Nanobody design against an AraC family ligand binding domain

The target is an AraC family ligand binding domain-containing protein from Ligilactobacillus murinus: MEKAVTMNFTPPKNDQLRLLSVGRSDTLSSHKYGLAVRNYYLIHYILAGLGTFQTEQMTYRLHAGQGFLIEPGQETTYIADKNTPWSYIWSGFAGSFADQLMQQLPIYLN

The starting nanobody is: QVQLVETGGGLVQAGGSLRLSCVASGGTSSIVYTGWFRQAPGKERDFVAGILSVNGATYYQDSVKGRFTISRDNAKNTVYLQMNSLKPEDTAVYYCKAEAEKGGIPGITYEVWGRGTLVTVSS

Predicted starting complex, target first:
């Protein structure tokens, strides 16, 4: 239950940074993605509202102005708040440079 | 740790108004979200209204939209619920809830609840 606008791309497979998609979602109450595993990075930035981001290790309660990263192979779930559901923008990406960059990022990761 | 105290409950006739106050103390700068909930006898605790600290955005349960207004006074560390056009079905104990960041770690939060204040709306 969400209203989403998505752009998808097909970059060359040998690029060190491959942008796969970008989008925006305005979610409804308790909208849930997960449990899920992917073979690419997916980063979200929260524009409004509240939600919960769950990994195997931690549960995060996040709000507007924060973001979260999903890594390849990671089991995750993210859930919009029942009463104040979030809106977010996201980007899906992959590549060897993406791997290097994300290993250095200290934000809401496992 | 954040503590919350609700005031402003009482008996009011249908069509009347009340203003509830939720006063926060103890590390109030860590509060990221404050909400009002209510519980009628034999029922689950239901969301009424909420306000985000970061930008002041407000959210309302459909049944109270247009009648209730949540607001915040940062100088007093107080969140208000202005309740207008009250109906007998608004009768409940009203609870204030805050979500606050623990130890300055973004995303790691805890909840606190007040003890509640009774609102009775008579016909």
């Amino acid at each position: 239950m969400e209203k989403a606008v998505t752009m998808n791309f097909t970059p060359p497979k040998n690029d060190q940074l491959r942008l796969l998609s970008v989008g925006r979602s305005d979610t409804l109450s308790s909208h849930k993605y997960g449990l899920a595993v992917r073979n690419y990075y997916l980063i979200h930035y929260i524009l409004a509202g509240l939600g919960t981001f769950q990994t195997e290790q931690m549960t995060y309660r996040l709000h507007a102005g924060q973001g979260f990263l999903i890594e390849p192979g990671q089991e995750t779930t993210y859930i919009a708040d029942k009463n104040t559901p979030w809106s977010y923008i996201w980007s899906g990406f992959a590549g060897s440079f993406a791997d290097q960059l994300m290993q250095q990022l200290p934000i809401y990761l496992n | 740790q954040v503590q919350l105290v609700e005031t402003g409950g009482g008996l009011v006739q249908a069509g009347g108004s009340l203003r509830l106050s939720c006063v926060a103390s103890g590390g109030t700068s860590s509060i990221v979200y404050t909400g009002w909930f209510r519980q009628a006898p034999g029922k689950e605790r239901d969301f009424v209204a909420g306000i985000l600290s970061v930008n002041g955005a407000t959210y309302y349960q459909d049944s109270v939209k247009g009648r209730f207004t949540i607001s915040r006074d940062n100088a007093k560390n107080t969140v208000y619920l202005q309740m207008n056009s009250l109906k007998p079905e608004d009768t409940a104990v009203y609870y204030c809830k805050a979500e606050a960041e623990k130890g300055g770690i973004p995303g790691i939060t805890y909840e606190v609840w007040g003890r509640g204040t009774l609102v009775t709306v008579s016909s």

The site spans target residues A48 to L50, M58 to Q66, and D81 to T84. The binder's CDR3 meets the stretch around target R61, while CDR1, CDR2 and framework residue F47 cover G49, L50, H63, N83 and T84. Numbering is sequential along each chain and follows no antibody scheme.

All structures are modelled, and every outcome is predicted from them rather than measured. Each variant is built on and compared with the best design so far, called the parent sequence.

1. I108Y changes a CDR3 isoleucine that rests against target M58 and Y60. The variant is predicted to bind worse and is dropped. Tyrosine keeps M58 but loses Y60, suggesting that a long, flat ring fits between them less well than a compact, branched side chain.

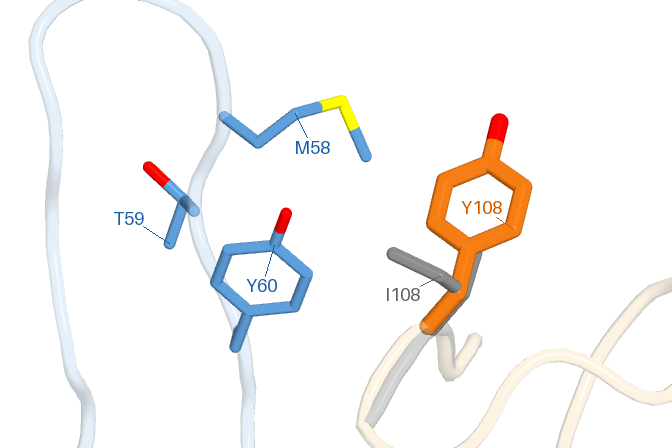
I108Y beside target M58, T59 and Y60, with the old side chain gray, the new one orange and target residues blue. These views use one predicted model apiece and draw its polar contacts as dashes; the text follows the consensus of the predictions, so the two can differ.

2. E99Q/P106Y/G107V changes three CDR3 residues: E99 forms a salt bridge with target R61, P106 grazes target Y60 and Q66, and G107 hydrogen-bonds to R61, backbone to backbone. The set is predicted to make the binder much less potent. No reliable binding pose emerges. Lost charge and added bulk are both plausible causes, and this variant cannot separate them.

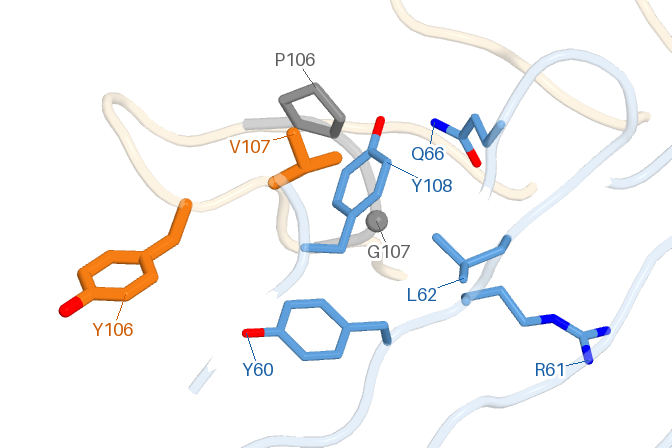
P106Y and G107V laid onto the parent pose near target Y60, R61, L62 and Q66.

3. Y33F/E99A/G107S alters the CDR1 tyrosine lying against target L50 and T84, along with the salt bridge and backbone partners of target R61. With these changes, predicted affinity falls sharply. The complex has no well-defined arrangement. Alanine cannot pair with arginine, and serine may restrict the loop's backbone, but neither can be singled out.

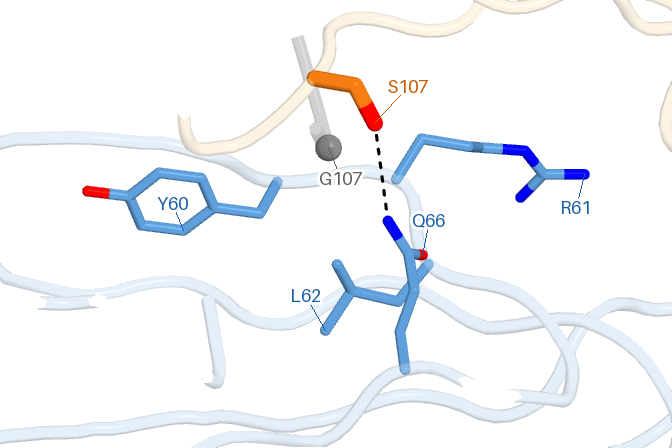
G107S with target Y60, R61, L62 and Q66.

4. V54R/E99R/T109R places arginines at CDR2 V54, which brushes target H63 and A64, and at E99 and T109, which both contact target R61. Predicted affinity goes far down, and the binder has no dependable placement. Crowding positive charge around a target arginine is a likely contributor.

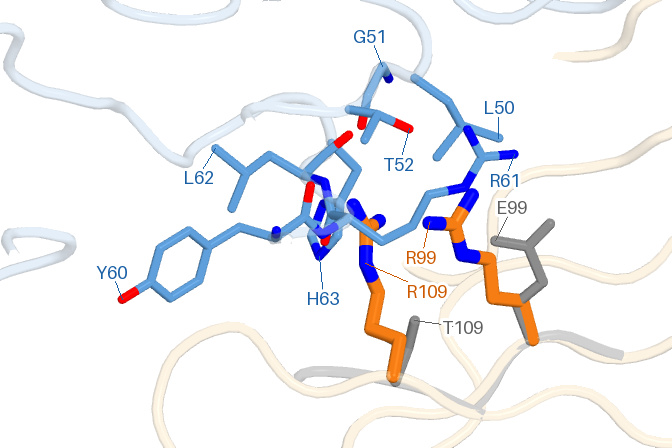
E99R and T109R laid onto the parent pose near target L50, Y60, R61 and H63.

5. Y59K replaces the CDR2 tyrosine that hydrogen-bonds to the backbone of target G49 and leans on target T84. In the modelled complex, this is a strongly affinity-reducing change, leaving no trustworthy pose. Lysine can donate a hydrogen bond, but probably lacks the rigid shape needed to make both contacts.

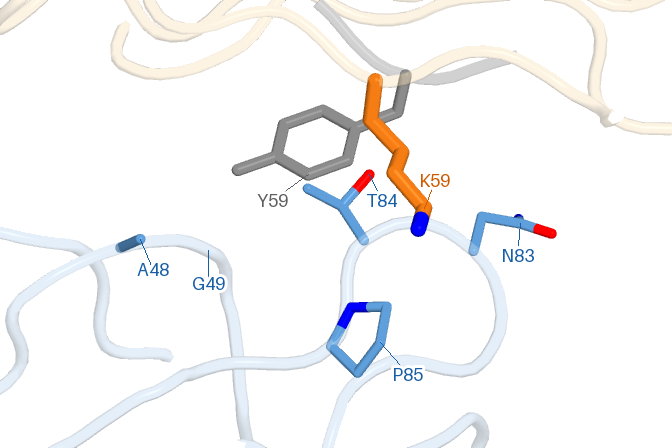
Y59K with target A48, G49, N83 and T84.

6. E99Q alone swaps the acidic partner of target R61 for a neutral amide of similar size. It appears to compromise predicted binding severely, and the pose becomes uncertain. Because the shape hardly changes, the negative charge is probably what matters. This change could by itself account for variant 2.

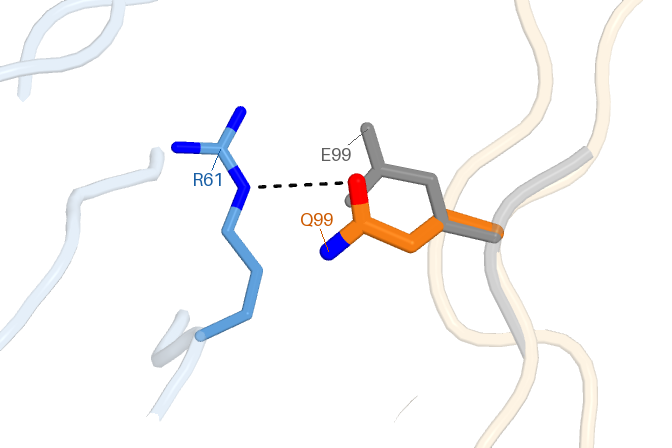
E99Q beside target R61.

7. Y59R puts arginine in place of the tyrosine contacting target G49 and T84. The variant is dropped, with far weaker predicted binding and no convincing pose. Even a flat group rich in hydrogen-bond donors seems unable to replace the ring and hydroxyl when it sits on a flexible chain.

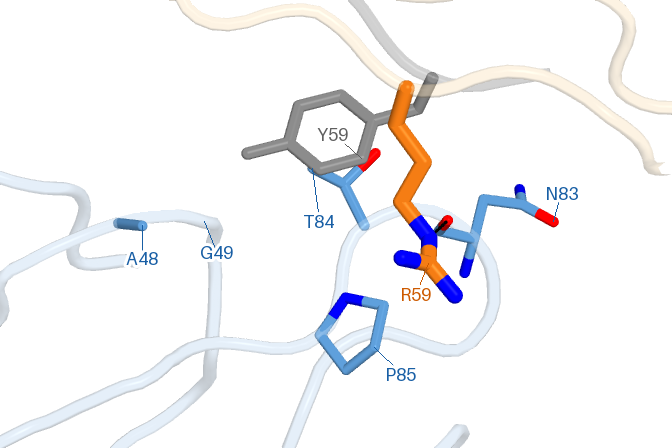
Y59R with target A48, G49, N83 and T84.

8. P106T replaces the CDR3 proline that lightly touches target Y60 and Q66. The binder is predicted to be about as potent as the parent sequence, which stays. Threonine gains a hydrogen bond to target N110. At the edge of the site, that bond may do little more than replace one to water.

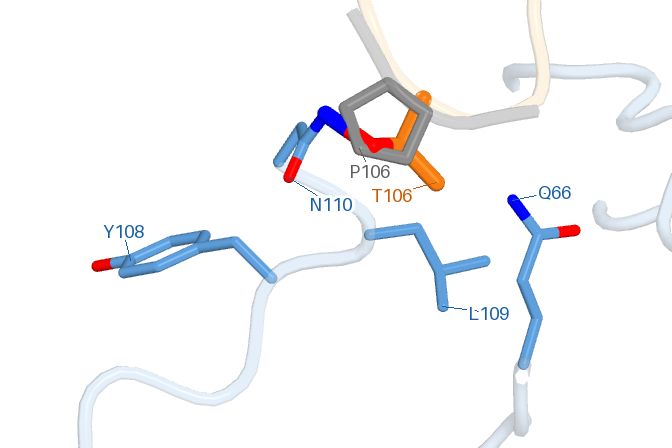
P106T with target Q66, Y108, L109 and N110.

9. E99R alone reverses the charge of the residue paired with target R61. With it in the binder, predicted affinity falls steeply and no credible pose remains. Attraction presumably becomes repulsion, which would be enough to explain variant 4 without its other changes.

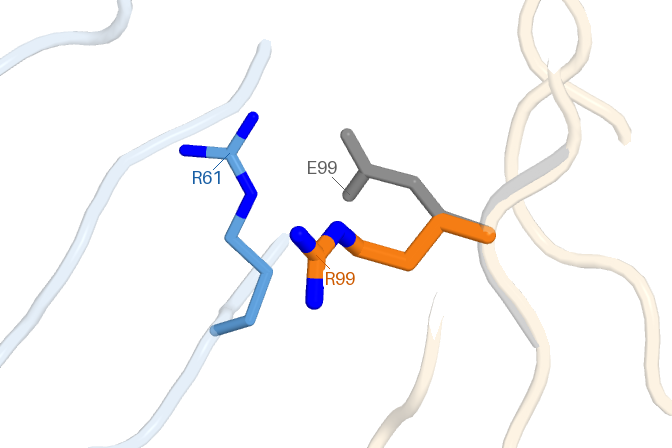
E99R laid onto the parent pose beside target R61.

10. N55D adds a negative charge at a CDR2 residue that only skims target A64. Predicted affinity goes up, and the variant becomes the parent sequence. Aspartate makes the same faint contact, so the contacts do not explain the gain. A longer-range electrostatic effect is possible.

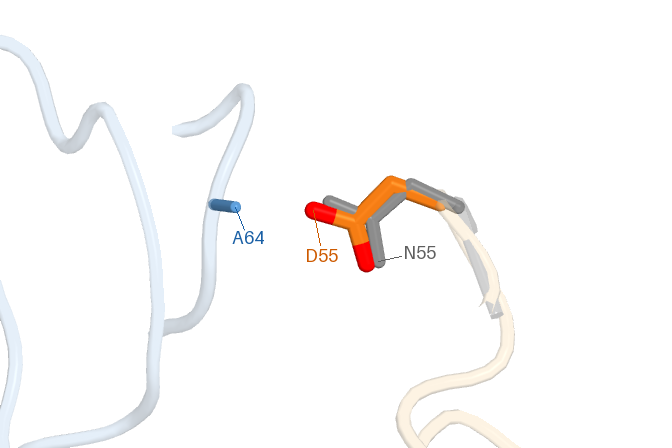
N55D beside target A64.

11. T109V exchanges a hydroxyl for a methyl on a CDR3 residue lying against target R61. In the modelled complex, the change is roughly affinity-neutral and is not kept. Valine preserves the contact, suggesting that the small, branched shape matters more than the hydroxyl.

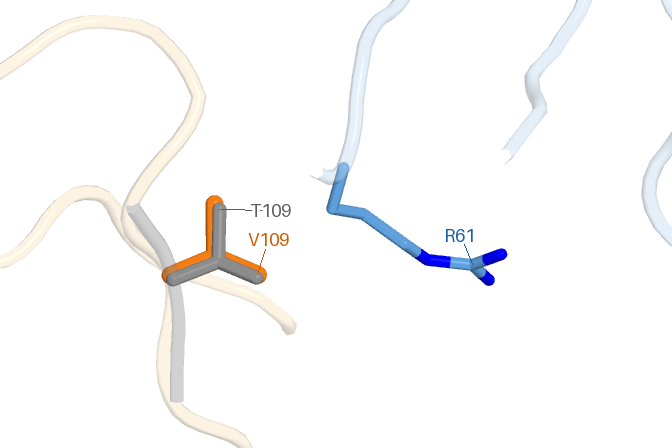
T109V beside target R61.

12. V54I/D55N/I108D enlarges V54, which now sits against target H63 and A64, restores the asparagine near A64, and puts an acid against target M58 and Y60. The combination appears to compromise predicted binding heavily. I54 retains only H63 and D108 only M58, while N55 still skims A64 and binder I105 picks up M58. Undoing N55D and placing charge on a hydrophobic patch may both contribute.

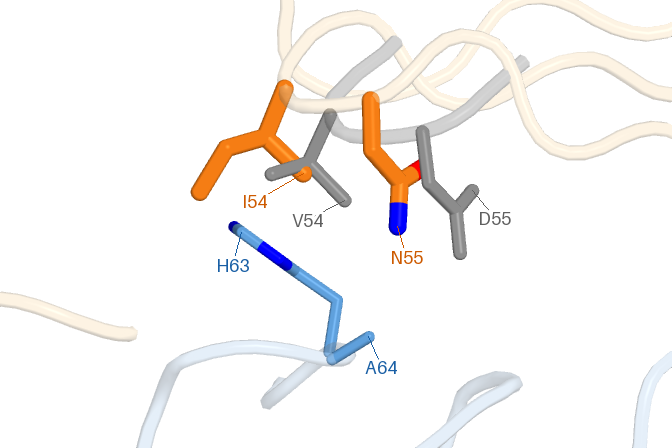
V54I and D55N with target H63 and A64.

13. V32I/Y59E/G107I changes the CDR1 valine against target H63, the tyrosine at target G49 and T84, and the glycine bonded to target R61. The variant is predicted to bind far worse and is dropped. Its pose is unresolved. Losing Y59 is a likely cause, given variants 5 and 7, though the other changes may add to it.

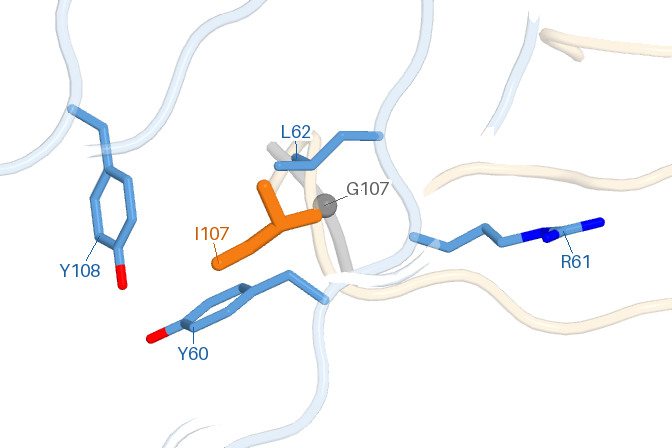
G107I laid onto the parent pose near target Y60, R61, L62 and Y108.

14. V32I/Y33F/P106V adds a carbon against target H63, removes a hydroxyl from the ring at target L50 and T84, and replaces the proline near target Y60 and Q66. The set is predicted to make the binder more potent, and it becomes the parent sequence, with D55 retained. I32 keeps H63, F33 keeps only L50, and V106 remains peripheral. Binder V54 loses target A64, and binder E101 loses its hydrogen bond to target Q66. A better hydrophobic fit is possible, but the contacts show no clear gain and no single change can be credited.

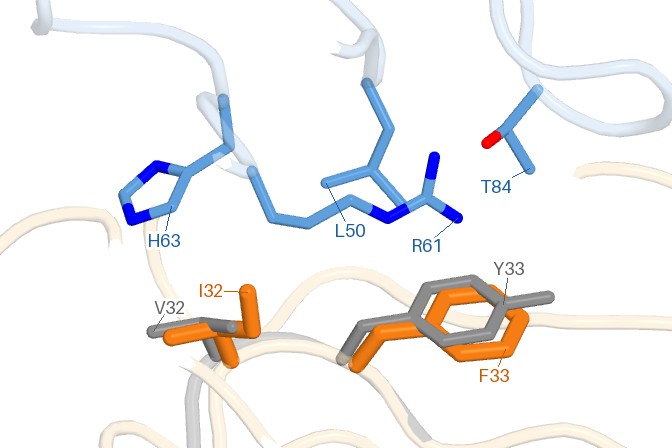
Y33F and V32I with target L50, R61, H63 and T84.

15. Y59L substitutes an aliphatic side chain for the tyrosine contacting target G49 and T84. Predicted affinity falls a long way. Leucine touches target N83 and T84 but cannot bond to G49, and binder V54 loses target H63. Since basic and aliphatic replacements both fare poorly, the position seems to need tyrosine's combination of ring and hydroxyl.

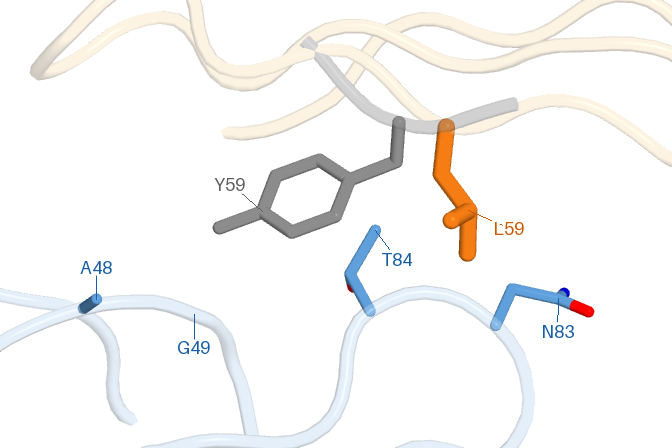
Y59L with target A48, G49, N83 and T84.

16. F33G removes the ring resting on target L50. Predicted affinity goes down markedly. Glycine makes no stable target contact, the pose shifts, and binder K97 is no longer close to target R61. The ring probably both buries L50 and helps seat the binder.

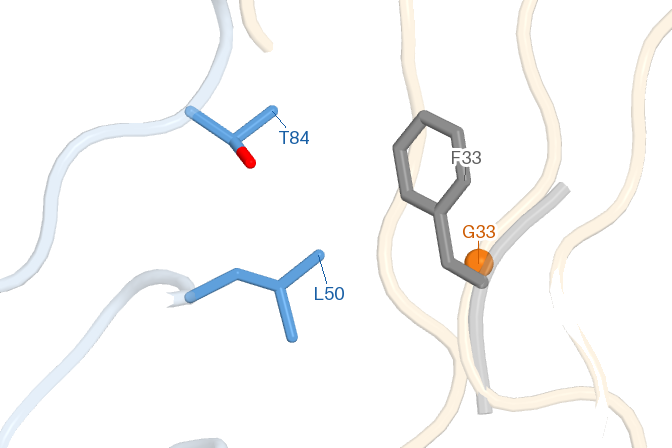
F33G with target L50 and T84.

17. V106I lengthens the side chain that grazes target Y60 and Q66. The change is modelled as about affinity-neutral, so V106 stays. Isoleucine also reaches target L62 and L109, but all its contacts are glancing and probably bury too little surface to matter.

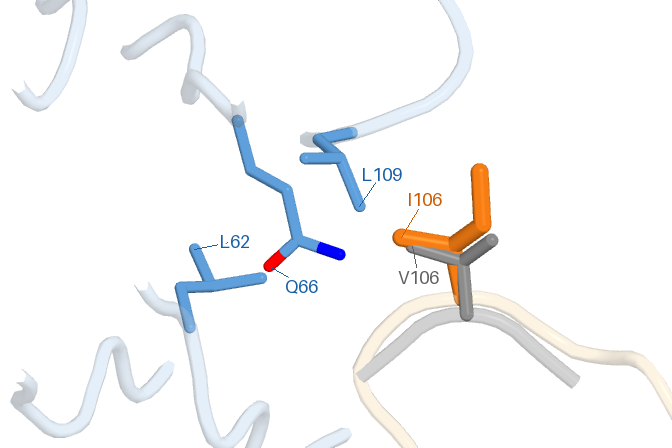
V106I with target L62, Q66 and L109.

18. T109Q puts a longer polar side chain against target R61. It appears to compromise predicted binding substantially. Glutamine keeps the contact and adds a hydrogen bond to the R61 backbone, while binder E101 regains its bond to target Q66. However, binder V54 loses target H63, and binder K97 moves away from R61. Accommodating the longer chain may disturb the wider fit at a cost the new bonds do not repay.

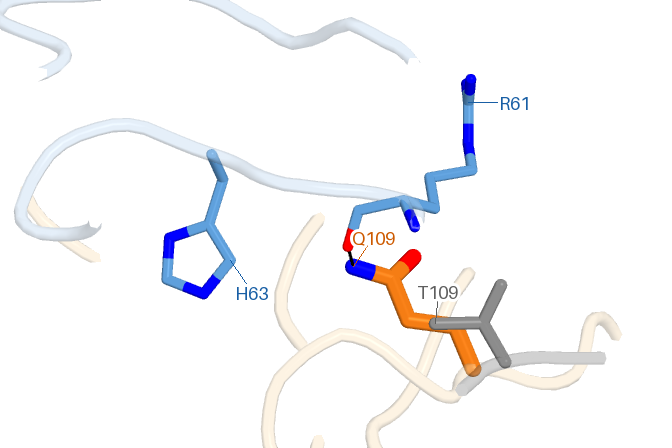
T109Q with target R61 and H63.

19. L52D/G107E/I108V changes the CDR2 leucine against target G49 and L50, the glycine bonded to target R61, and the isoleucine on target M58 and Y60. The variant is dropped, with much weaker predicted binding and no settled pose. Charge beside L50, crowding at binder position 107 and reduced packing at 108 could each contribute.

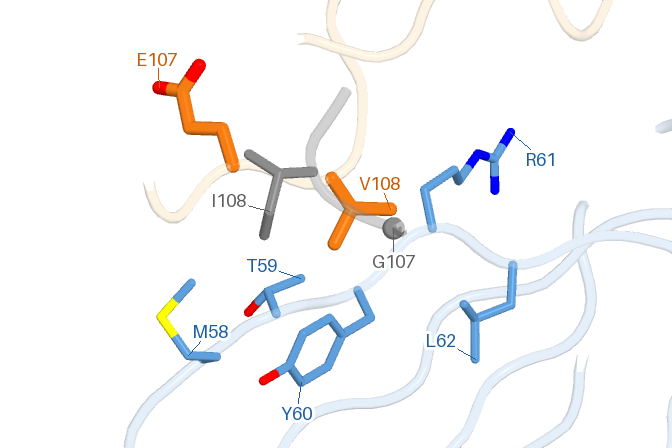
G107E and I108V laid onto the parent pose near target M58, Y60, R61 and L62.

The best design is variant 14, which carries V32I/Y33F/N55D/P106V relative to the start. It is predicted to bind far better than the starting nanobody, with moderate confidence in the modelled interface.

Its sequence is: QVQLVETGGGLVQAGGSLRLSCVASGGTSSIIFTGWFRQAPGKERDFVAGILSVDGATYYQDSVKGRFTISRDNAKNTVYLQMNSLKPEDTAVYYCKAEAEKGGIVGITYEVWGRGTLVTVSS

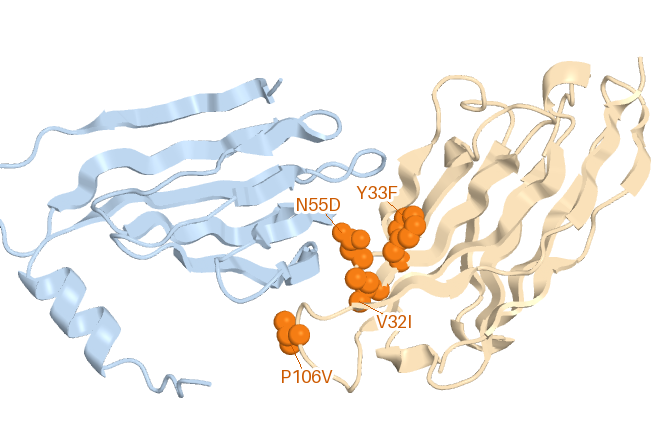
The final complex, with the target pale blue, the binder pale orange and side chains that differ from the start as orange spheres.

The predictions favor a binder anchored by an acid at position 99, paired with target R61, and a tyrosine at 59, bonded to the backbone of target G49. They also favor an aromatic ring at binder 33 over target L50, isoleucine at 108 across target M58 and Y60, and a small, branched threonine or valine at 109 against R61.

At the margins, the predictions prefer aspartate to asparagine at binder 55, and position 106 tolerates several modest side chains. Binder I32 and V54 cover target H63, and F47 touches target N83, though their individual worth is unknown. Keeping binder L52 and G107 is prudent, but both were changed only in combinations.

The predictions argue against neutralizing or reversing binder E99, replacing Y59, removing the ring at 33, or enlarging 108 and 109. An extra hydrogen bond does not by itself improve predicted binding here, so preserving the charge pair and the hydrophobic fit comes first.